Mutations in a nanobody modelled against a DUF952 domain-containing protein

The starting design was a 123-residue nanobody (VHH) that sat against a DUF952 domain-containing protein from Algimonas, meeting a largely loop and helix surface with all three CDRs and part of its framework. All structures and binding outcomes here were predicted from computed models of the interface, and none was measured. Residues are numbered sequentially along each chain, not by an antibody scheme.

Target sequence: MPIDPTPTPSEPAFIYKIFSPADWATFQCDGLTHGSVLDQTDGFIHFSTIGQLQGTLDRHYATAAQIVLAEIDRTALNGSELCWESSRGGALFPHLYGSLPRSALRRHWILRPGSDGRYDVSAIG

Starting design: QVQLQESGGGLVQAGSSLRLACAATGSTSNIEATGWYRQAPGKQRGMVAIIFDSGSTDYADSVKGRFTISRDNAKNTVYLQMNSLKPEDTATYYCHAPVRYYEGGLPRYKDYWGQGTQVTVSS

Structure prediction before any mutation:
Amino acid sequence: MPIDPTPTPSEPAFIYKIFSPADWATFQCDGLTHGSVLDQTDGFIHFSTIGQLQGTLDRHYATAAQIVLAEIDRTALNGSELCWESSRGGALFPHLYGSLPRSALRRHWILRPGSDGRYDVSAIG
Amino acid sequence: QVQLQESGGGLVQAGSSLRLACAATGSTSNIEATGWYRQAPGKQRGMVAIIFDSGSTDYADSVKGRFTISRDNAKNTVYLQMNSLKPEDTATYYCHAPVRYYEGGLPRYKDYWGQGTQVTVSS
């Protein structure tokens, strides 16, 4: 059990946020977001690394008809608010205890699942 | 508890300048950002310019190069300098500030909005 801060893993330049279409539209109109309802309930915005994306989509977005995938420049975020924390499965995921500004956005994709119900993110990255 | 008061709107001709001010009073120390948003009749509200507590800024593409957001910390006031105004800039302009507070050790946010100031740009 960690009692002191866990050492930060090698930090990638880009991290990824999965948006519903409605949350995406609000983000674009507002210029920032404090995350989805789930993120706000948890008290931080959930992100994935490129290597975590497929697992997150498979586990949590299997029934979603469409998502918007946002590539975020990690270095544009306040580093003191970005923590790498264990979640289910033991891997460290990036969690932002703050707001996500639109100016941190690099690229986005509008994605729909394939005929098998899975999102294909092999071309992202 | 934050109160936001806009001022500086009016009717002007195209090509003119205006400066909007958003004065914040109350418990202002945890304002995360202050932004200007506009809504024309029949349109969705949209961000015009935002300034974060860090000092970083963002602008809508339609106003880049013409509008400048700035902050005077001594007066708790955020300004929007609007140059080279166009008829399409006509809208009600709202000041907005999300304020961070903590509940159970977790950050929460409360949104505060001003009542709006009208900017009308005639051709």
């Amino acid at each position: 059990m960690p009692i002191d801060p866990t050492p930060t893993p090698s930090e990638p330049a880009f991290i990824y946020k999965i948006f519903s279409p409605a949350d995406w539209a609000t983000f674009q109109c507002d210029g920032l977001t404090h995350g989805s309802v789930l993120d706000q309930t948890d008290g931080f915005i959930h992100f994935s690394t490129i290597g975590q994306l497929q697992g997150t989509l498979d586990r949590h977005y299997a029934t979603a008809a469409q998502i918007v995938l946002a590539e975020i420049d990690r270095t544009a975020l306040n580093g003191s608010e970005l923590c790498w924390e264990s979640s289910r499965g033991g891997a460290l995921f990036p969690h932002l205890y703050g707001s996500l500004p639109r100016s941190a956005l690099r690229r986005h994709w509008i994605l729909r699942p394939g005929s098998d119900g899975r999102y294909d993110v092999s071309a992202i990255g | 508890q934050v109160q936001l008061q806009e001022s500086g709107g009016g009717l002007v001709q195209a090509g003119s300048s205006l400066r909007l001010a958003c004065a914040a009073t109350g418990s202002t120390s945890n304002i995360e950002a202050t932004g200007w948003y506009r809504q024309a009749p029949g349109k969705q509200r949209g961000m015009v310019a935002i300034i974060f507590d860090s000092g970083s800024t963002d602008y809508a593409d339609s106003v880049k190069g013409r509008f400048t957001i700035s902050r005077d910390n001594a007066k708790n006031t955020v300004y929007l300098q609007m140059n080279s105004l166009k008829p399409e800039d006509t809208a009600t302009y709202y000041c907005h500030a999300p304020v961070r507070y903590y509940e159970g050790g977790l950050p929460r946010y409360k949104d505060y909005w001003g009542q709006g100031t009208q900017v009308t740009v005639s051709s």

Framework residues Tyr37, Arg45 and Met47 gathered around target Asp30. In CDR1, Glu32 hydrogen-bonded to target Ser99. In CDR2, Ile50 and Phe52 lay against target Leu32, and Asp58 formed a salt bridge with target Arg102. In CDR3, Pro98 and Tyr109 rested on target His34, Arg100 paired with target Glu81, and Leu106, Pro107 and Arg108 met target Gly43, Tyr97 and Gln40, respectively. This design was the first reference, meaning the best design so far, from which the next mutant was made and against which it was judged. All mutations were in the binder.

In the L106R mutant, the predicted interaction with the target was strengthened. Leu106 in CDR3 had only rested against target Gly43. Arginine kept that contact, extended to target Phe44 and Tyr97, and hydrogen-bonded to the backbone of target Asp42. Its length and hydrogen-donating tip probably suited this mixture of aromatic rings and accessible backbone. The mutant became the reference.

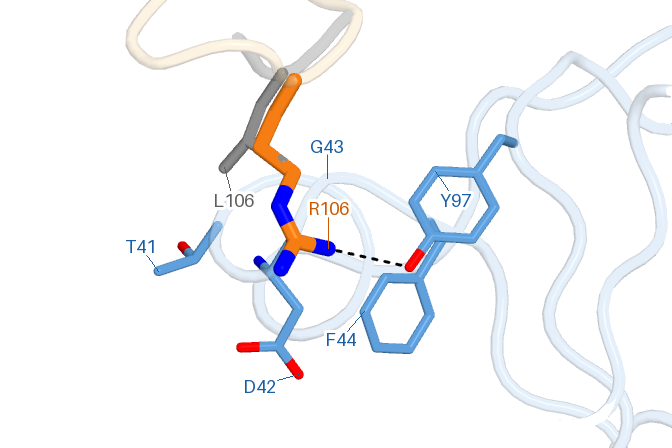
L106R is shown with the old side chain in gray, the new one in orange, and target Thr41, Asp42, Gly43, Phe44 and Tyr97 in blue. The close-ups each come from a single predicted structure, whose polar contacts are dashed; only those that persist from model to model count as bonds in the text.

The CDR3 mutations P98G and E103S, made together, seemed to help predicted binding. Glycine gave up the proline's contact with target His34, and binder position 103 had no lasting contact before or after. Hydrogen bonds in the reference from binder Glu32 to target His34, and from binder Arg108 to the backbone of target Gln40 and Thr41, also disappeared. The contacts did not explain the gain, and neither mutation could be credited alone. Both were carried forward.

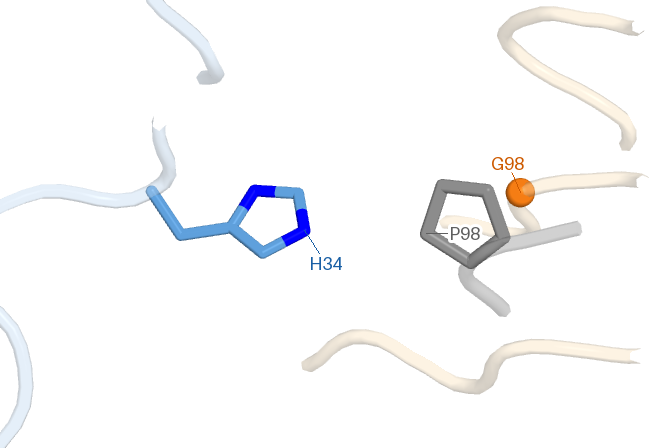
P98G is shown beside target His34.

Introduced into the reference, D58R and R106K produced a large loss in predicted binding. Binder Asp58 had paired with target Arg102, while binder Arg106 had engaged target Asp42, Gly43, Phe44 and Tyr97. The mutant could not be placed reliably on the target. Arginine at 58 would face a like charge, and lysine offers fewer hydrogen-bonding options than arginine, so either mutation might have contributed. Neither was kept.

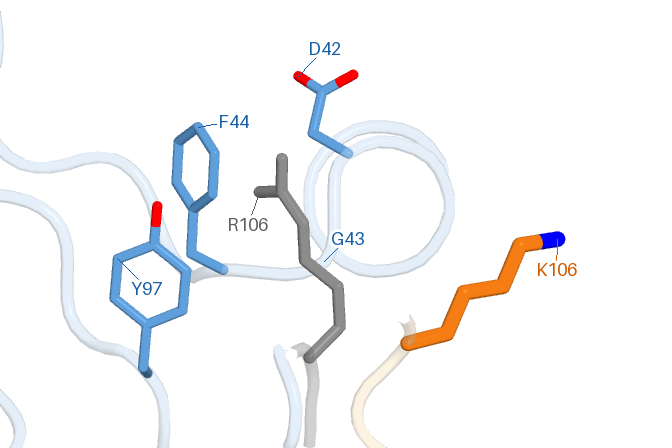
R106K is shown overlaid on the earlier design's pose, with target Asp42, Gly43, Phe44 and Tyr97.

The predicted affinity of the D58L mutant trailed far behind that of the reference. Leucine is close to aspartate in size but uncharged, so it could not continue the CDR2 salt bridge to target Arg102. No dependable bound arrangement emerged, which suggested that this charge pair helped to anchor the nanobody. Asp58 was retained.

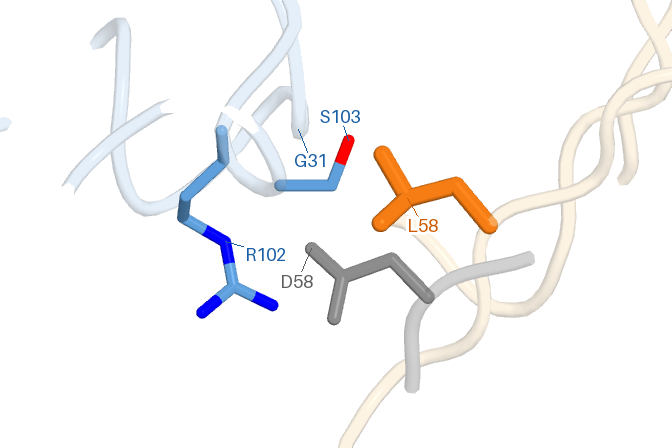
D58L is shown with target Gly31, Arg102 and Ser103.

In the mutant carrying E32K and R106G, the modelled interaction was greatly weakened. The first mutation reversed the charge of the CDR1 residue bonded to target Ser99. The second removed the CDR3 side chain that had spanned target Asp42 to Phe44 and Tyr97. The mutant's position on the target was uncertain, and the two effects could not be separated. The reference stayed as it was.

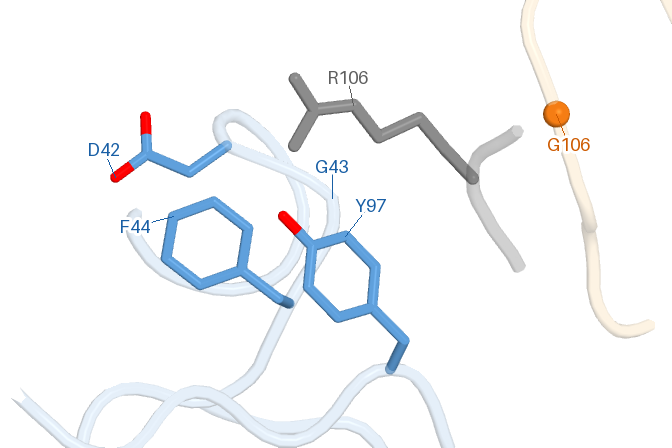
R106G is shown overlaid on the earlier design's pose, with target Asp42, Gly43, Phe44 and Tyr97.

Y109F appeared to hurt predicted binding. In the reference, CDR3 Tyr109 lay against target His34 and hydrogen-bonded to the backbone of target Gly98 and Ser99. Phenylalanine still touched His34 and Gly98 but made neither bond, pointing to a role for the tyrosine hydroxyl. Binder Arg108 regained its bond to the backbone of target Gln40, apparently without making up the difference. The mutation was dropped.

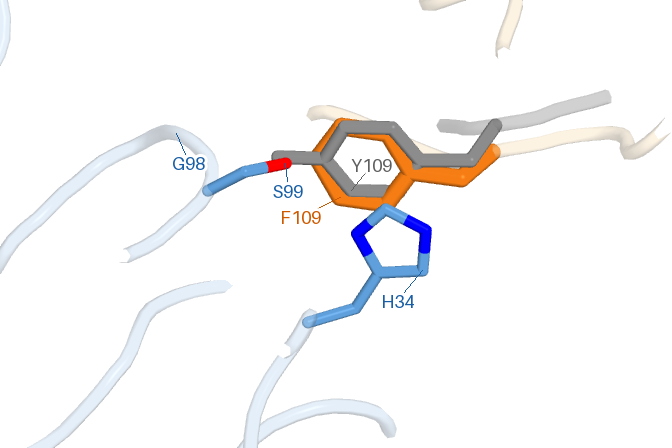
Y109F is shown with target His34, Gly98 and Ser99.

Placed in the reference, P107R caused a large loss in computed binding. Pro107 in CDR3 had sat against target Tyr97, and with arginine there the models gave no trustworthy complex. Proline both stiffens a loop and fits well against aromatic rings, and a long, flexible, charged residue may have served neither purpose here. Pro107 stayed.

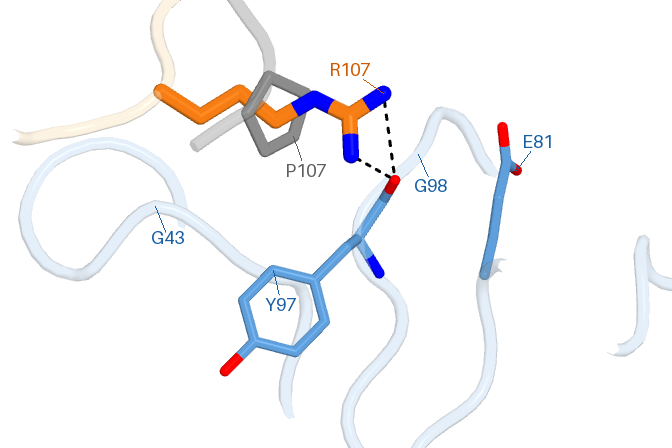
P107R is shown with target Gly43, Glu81, Tyr97 and Gly98.

The affinity predicted for Y109S fell far below that of the reference. Serine has a hydroxyl but was probably too short to cover target His34 or reach the backbone of target Gly98 and Ser99 as tyrosine had. The binding geometry was too uncertain to assign new contacts, and the mutation was discarded.

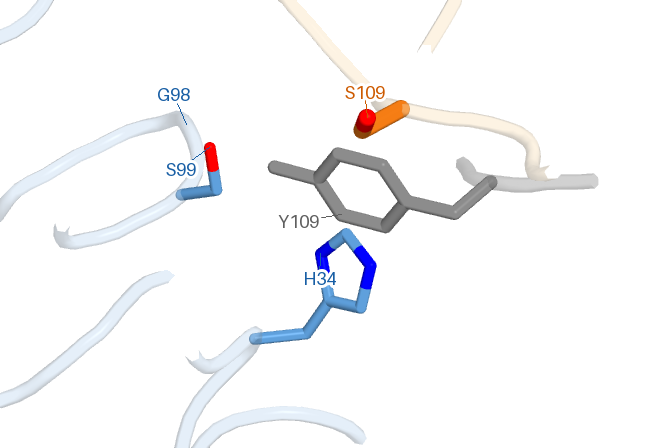
Y109S is shown with target His34, Gly98 and Ser99.

In the D53S mutant, the computed interaction with the target was strengthened. Neither aspartate nor serine at this CDR2 position touched the target consistently, so direct contacts offered no explanation. Removing a negative charge might have altered longer-range electrostatics or the loop's preferred shape. This mutant, which also carried L106R, P98G and E103S, became the reference.

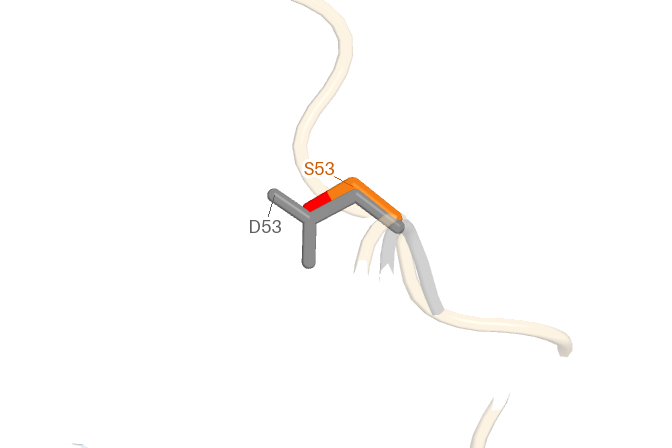
D53S is shown with no target residue near enough to be drawn.

Together, I50F and P107R seemed to hurt predicted binding severely. Ile50 in CDR2 had only grazed target Asp30 and Leu32, while binder Pro107 had rested on target Tyr97. No reliable placement was found, so the fit of the bulkier phenylalanine could not be judged. P107R alone had been very unfavorable in the previous reference and might have accounted for the result. Both mutations were set aside.

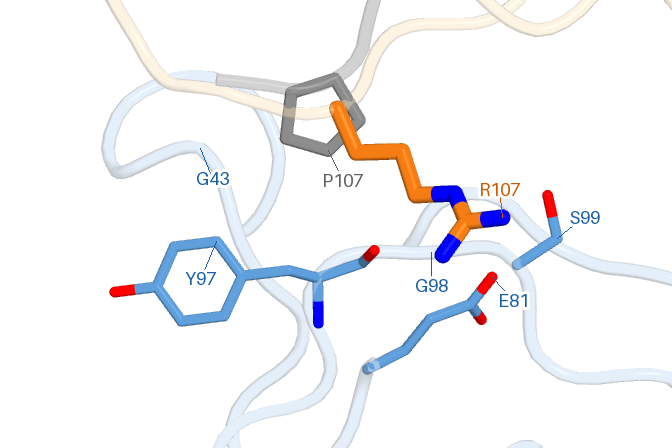
P107R is shown overlaid on the earlier design's pose, with target Gly43, Glu81, Tyr97, Gly98 and Ser99.

Introducing Y102K into the reference produced a large loss in modelled binding. Tyr102 in CDR3 had hydrogen-bonded to the backbone of target Tyr97, whereas lysine found no stable partner. Binder Arg100 and Arg106 also lost their packing against target Gly98 and Tyr97, respectively. Binder Ile50 gained contact with target Leu32, and binder Glu32 bonded to the backbone of target Ser99 but came near the like-charged target Glu81. The tyrosine seemed to help seat its CDR3 neighbors, and it was retained.

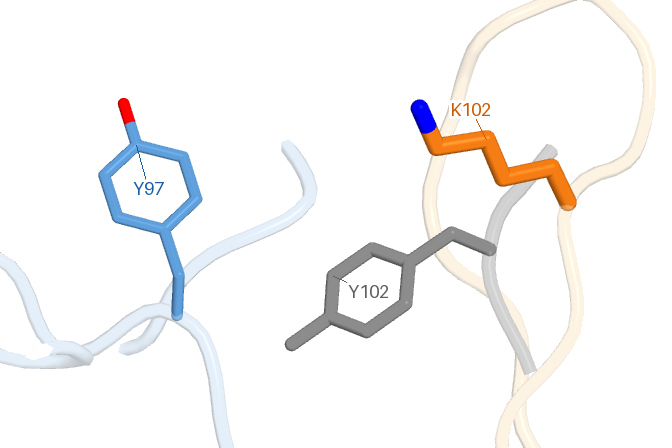
Y102K is shown beside target Tyr97.

The expected affinity of Y102L trailed that of the reference. Leucine lost the bond to the backbone of target Tyr97 and made no lasting contact in its place. Binder Arg100 and Arg106 again lost packing against target Gly98 and Tyr97, although binder Arg108 gained a bond to the backbone of target Gln40. Hydrophobic bulk alone appeared insufficient, and the mutation was not kept.

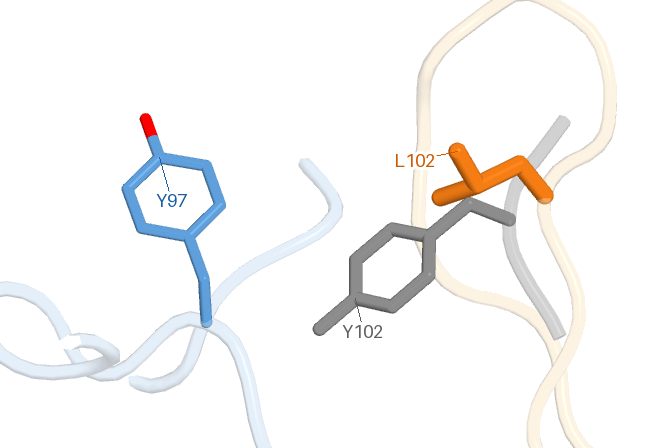
Y102L is shown beside target Tyr97.

In the Y109D mutant, the predicted interaction was greatly weakened. In the current reference, binder Tyr109 covered target His34 and bonded to the backbone of target Gly98, but the mutant had no well-defined position on the target. Aspartate removed the ring and put a short, charged group where it was probably hard to accommodate. The reference was unchanged.

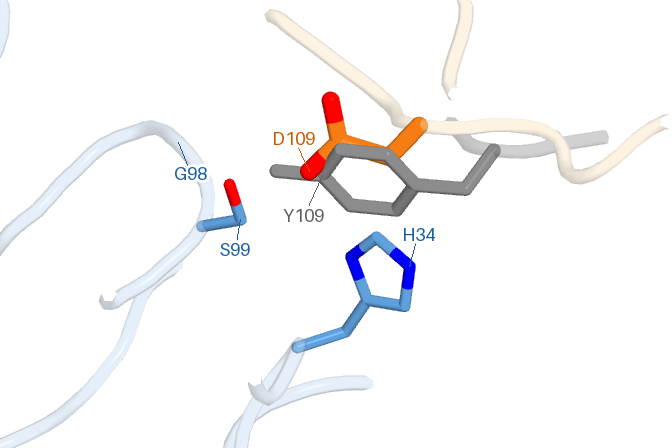
Y109D is shown with target His34, Gly98 and Ser99.

Y102F seemed to hurt computed binding. Phenylalanine preserved the ring but made no persistent contact, and both the bond to the backbone of target Tyr97 and the packing of binder Arg100 against target Gly98 were lost. Because the two side chains differ only by a hydroxyl, that group was the likely link to the target. Binder Tyr102 stayed.

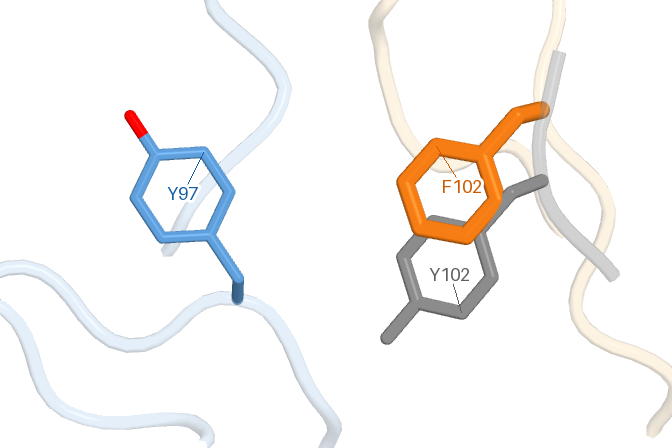
Y102F is shown beside target Tyr97.

Made in the reference, Y109T brought a large loss in predicted binding. Threonine still touched target His34 but lost the bond to the backbone of target Gly98. Elsewhere in CDR3, Arg100 and Arg106 no longer lay against target Gly98 and Gly43, and Tyr102 lost its bond to target Tyr97. New contacts from binder Ile50 to target Gly31 and binder Asp111 to target His34 did not compensate. The full tyrosine appeared to support the surrounding loop, and it was kept.

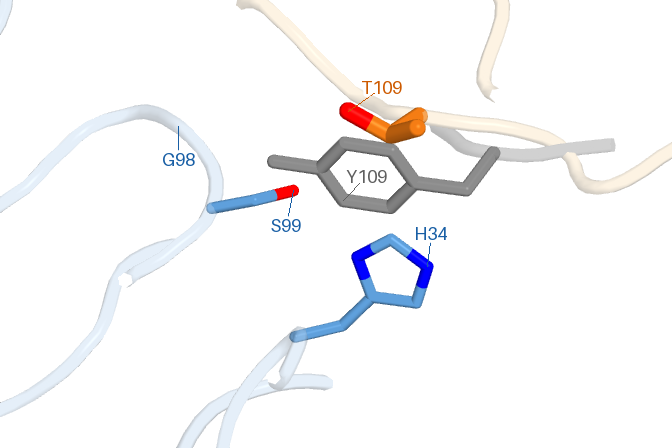
Y109T is shown with target His34, Gly98 and Ser99.

The modelled affinity conferred by F52L with D58P lagged far behind that of the reference. In CDR2, Leu52 kept the phenylalanine's contact with target Pro101 but not with target Leu32, and Pro58 still touched target Ser103 but lacked the salt bridge to target Arg102. Binder Ile50 and Ser56 gained contacts with target Gly31 and Ser103, while binder Arg100 and Tyr102 lost theirs with target Gly98 and Tyr97. The missing charge pair was a plausible cause, though the smaller side chain at 52 or proline's rigidity might have added to it. Neither mutation was carried forward.

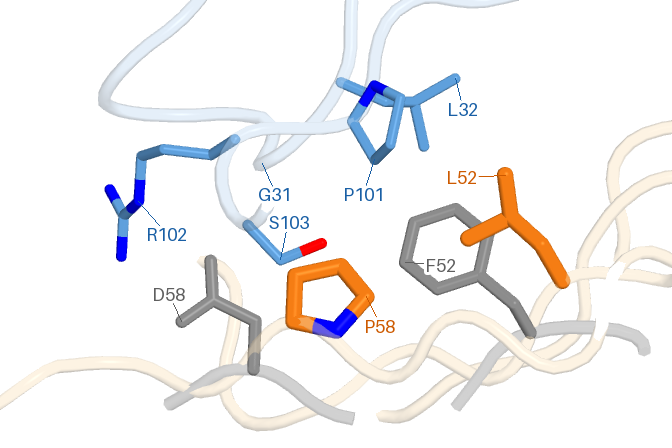
D58P and F52L are shown with target Gly31, Leu32, Pro101, Arg102 and Ser103.

In the mutant combining P107Q and Y109Q, the computed interaction was much weaker. Flexible, polar glutamines replaced the CDR3 rings that had rested on target Tyr97 and His34, and the complex could not be modelled with confidence. The loss agreed with earlier mutations at both positions but could not be divided between them. The reference was retained.

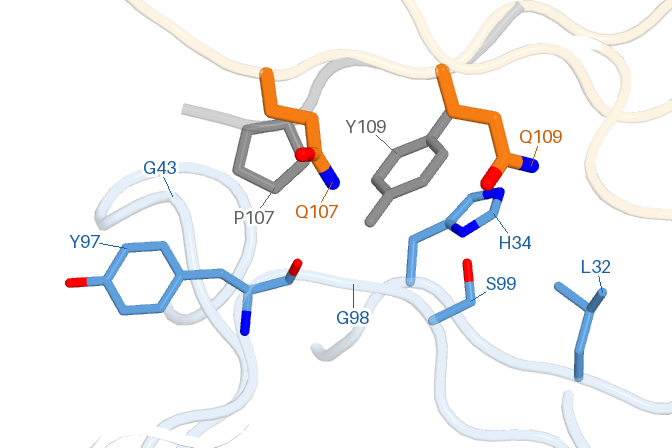
Y109Q and P107Q are shown overlaid on the earlier design's pose, with target Leu32, His34, Gly43, Tyr97, Gly98 and Ser99.

D58N appeared to hurt predicted binding greatly. Asparagine stayed against target Ser103 and bonded to the backbone of target Gly31, but the salt bridge to target Arg102 was gone. Binder Tyr102 lost its bond to target Tyr97, and binder Arg100 and Arg106 lost packing against target Gly98 and Tyr97. Binder Ile50 met target Leu32, while binder Glu32 bonded to the backbone of target Ser99 and approached the like-charged target Glu81. Since asparagine nearly matches aspartate in shape, the negative charge was most likely what mattered. The mutation was not kept.

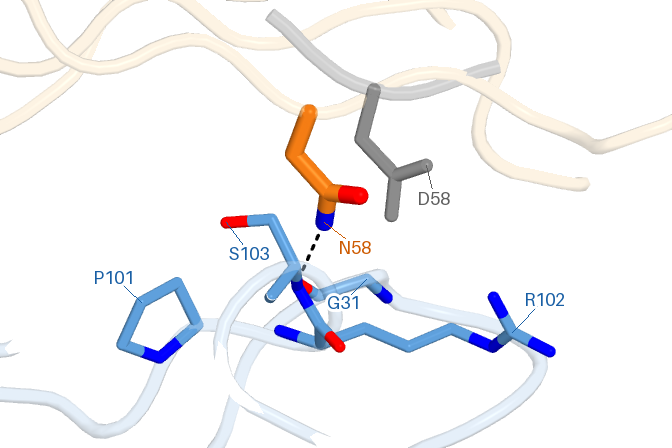
D58N is shown with target Gly31, Pro101, Arg102 and Ser103.

The best design overall carried D53S, P98G, E103S and L106R. It was predicted to bind far better than the starting design, and its interface was modelled with moderate confidence.

Final design: QVQLQESGGGLVQAGSSLRLACAATGSTSNIEATGWYRQAPGKQRGMVAIIFSSGSTDYADSVKGRFTISRDNAKNTVYLQMNSLKPEDTATYYCHAGVRYYSGGRPRYKDYWGQGTQVTVSS

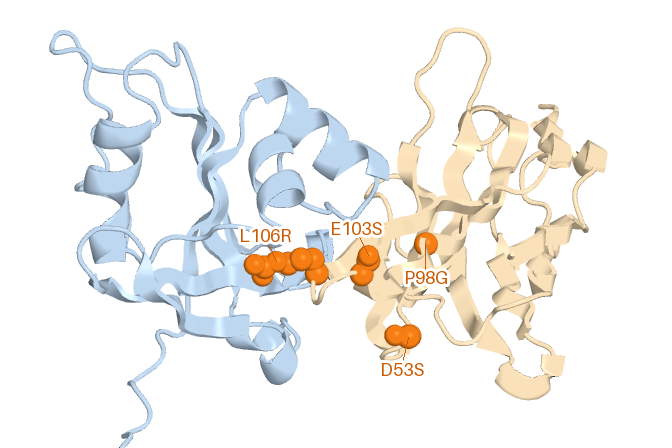
The whole final complex is shown with the target in pale blue, the binder in pale orange, and the side chains that differ from the start as orange spheres.

Against this target, the predictions favored a negative charge at binder position 58, opposite target Arg102, and a CDR3 fitted around target His34, Tyr97 and Gly98. In that loop they favored tyrosine at 102 and 109, apparently because the ring held a hydroxyl within reach of the target backbone, along with proline at 107 and arginine rather than leucine at 106. Binder Ser53 and the pair of binder Gly98 and Ser103 were also favored, for reasons the contacts did not reveal. The rest of the modelled interface came from binder residues never mutated alone: Glu32 at target Ser99, Tyr37 and Met47 around target Asp30, Phe52 across target Leu32 and Pro101, the Tyr59 backbone at target Arg102, and Arg100 opposite target Glu81. The predictions argued against removing the charge at binder position 58, putting a long polar side chain at 107, or replacing the tyrosine at 102 or 109, even with phenylalanine.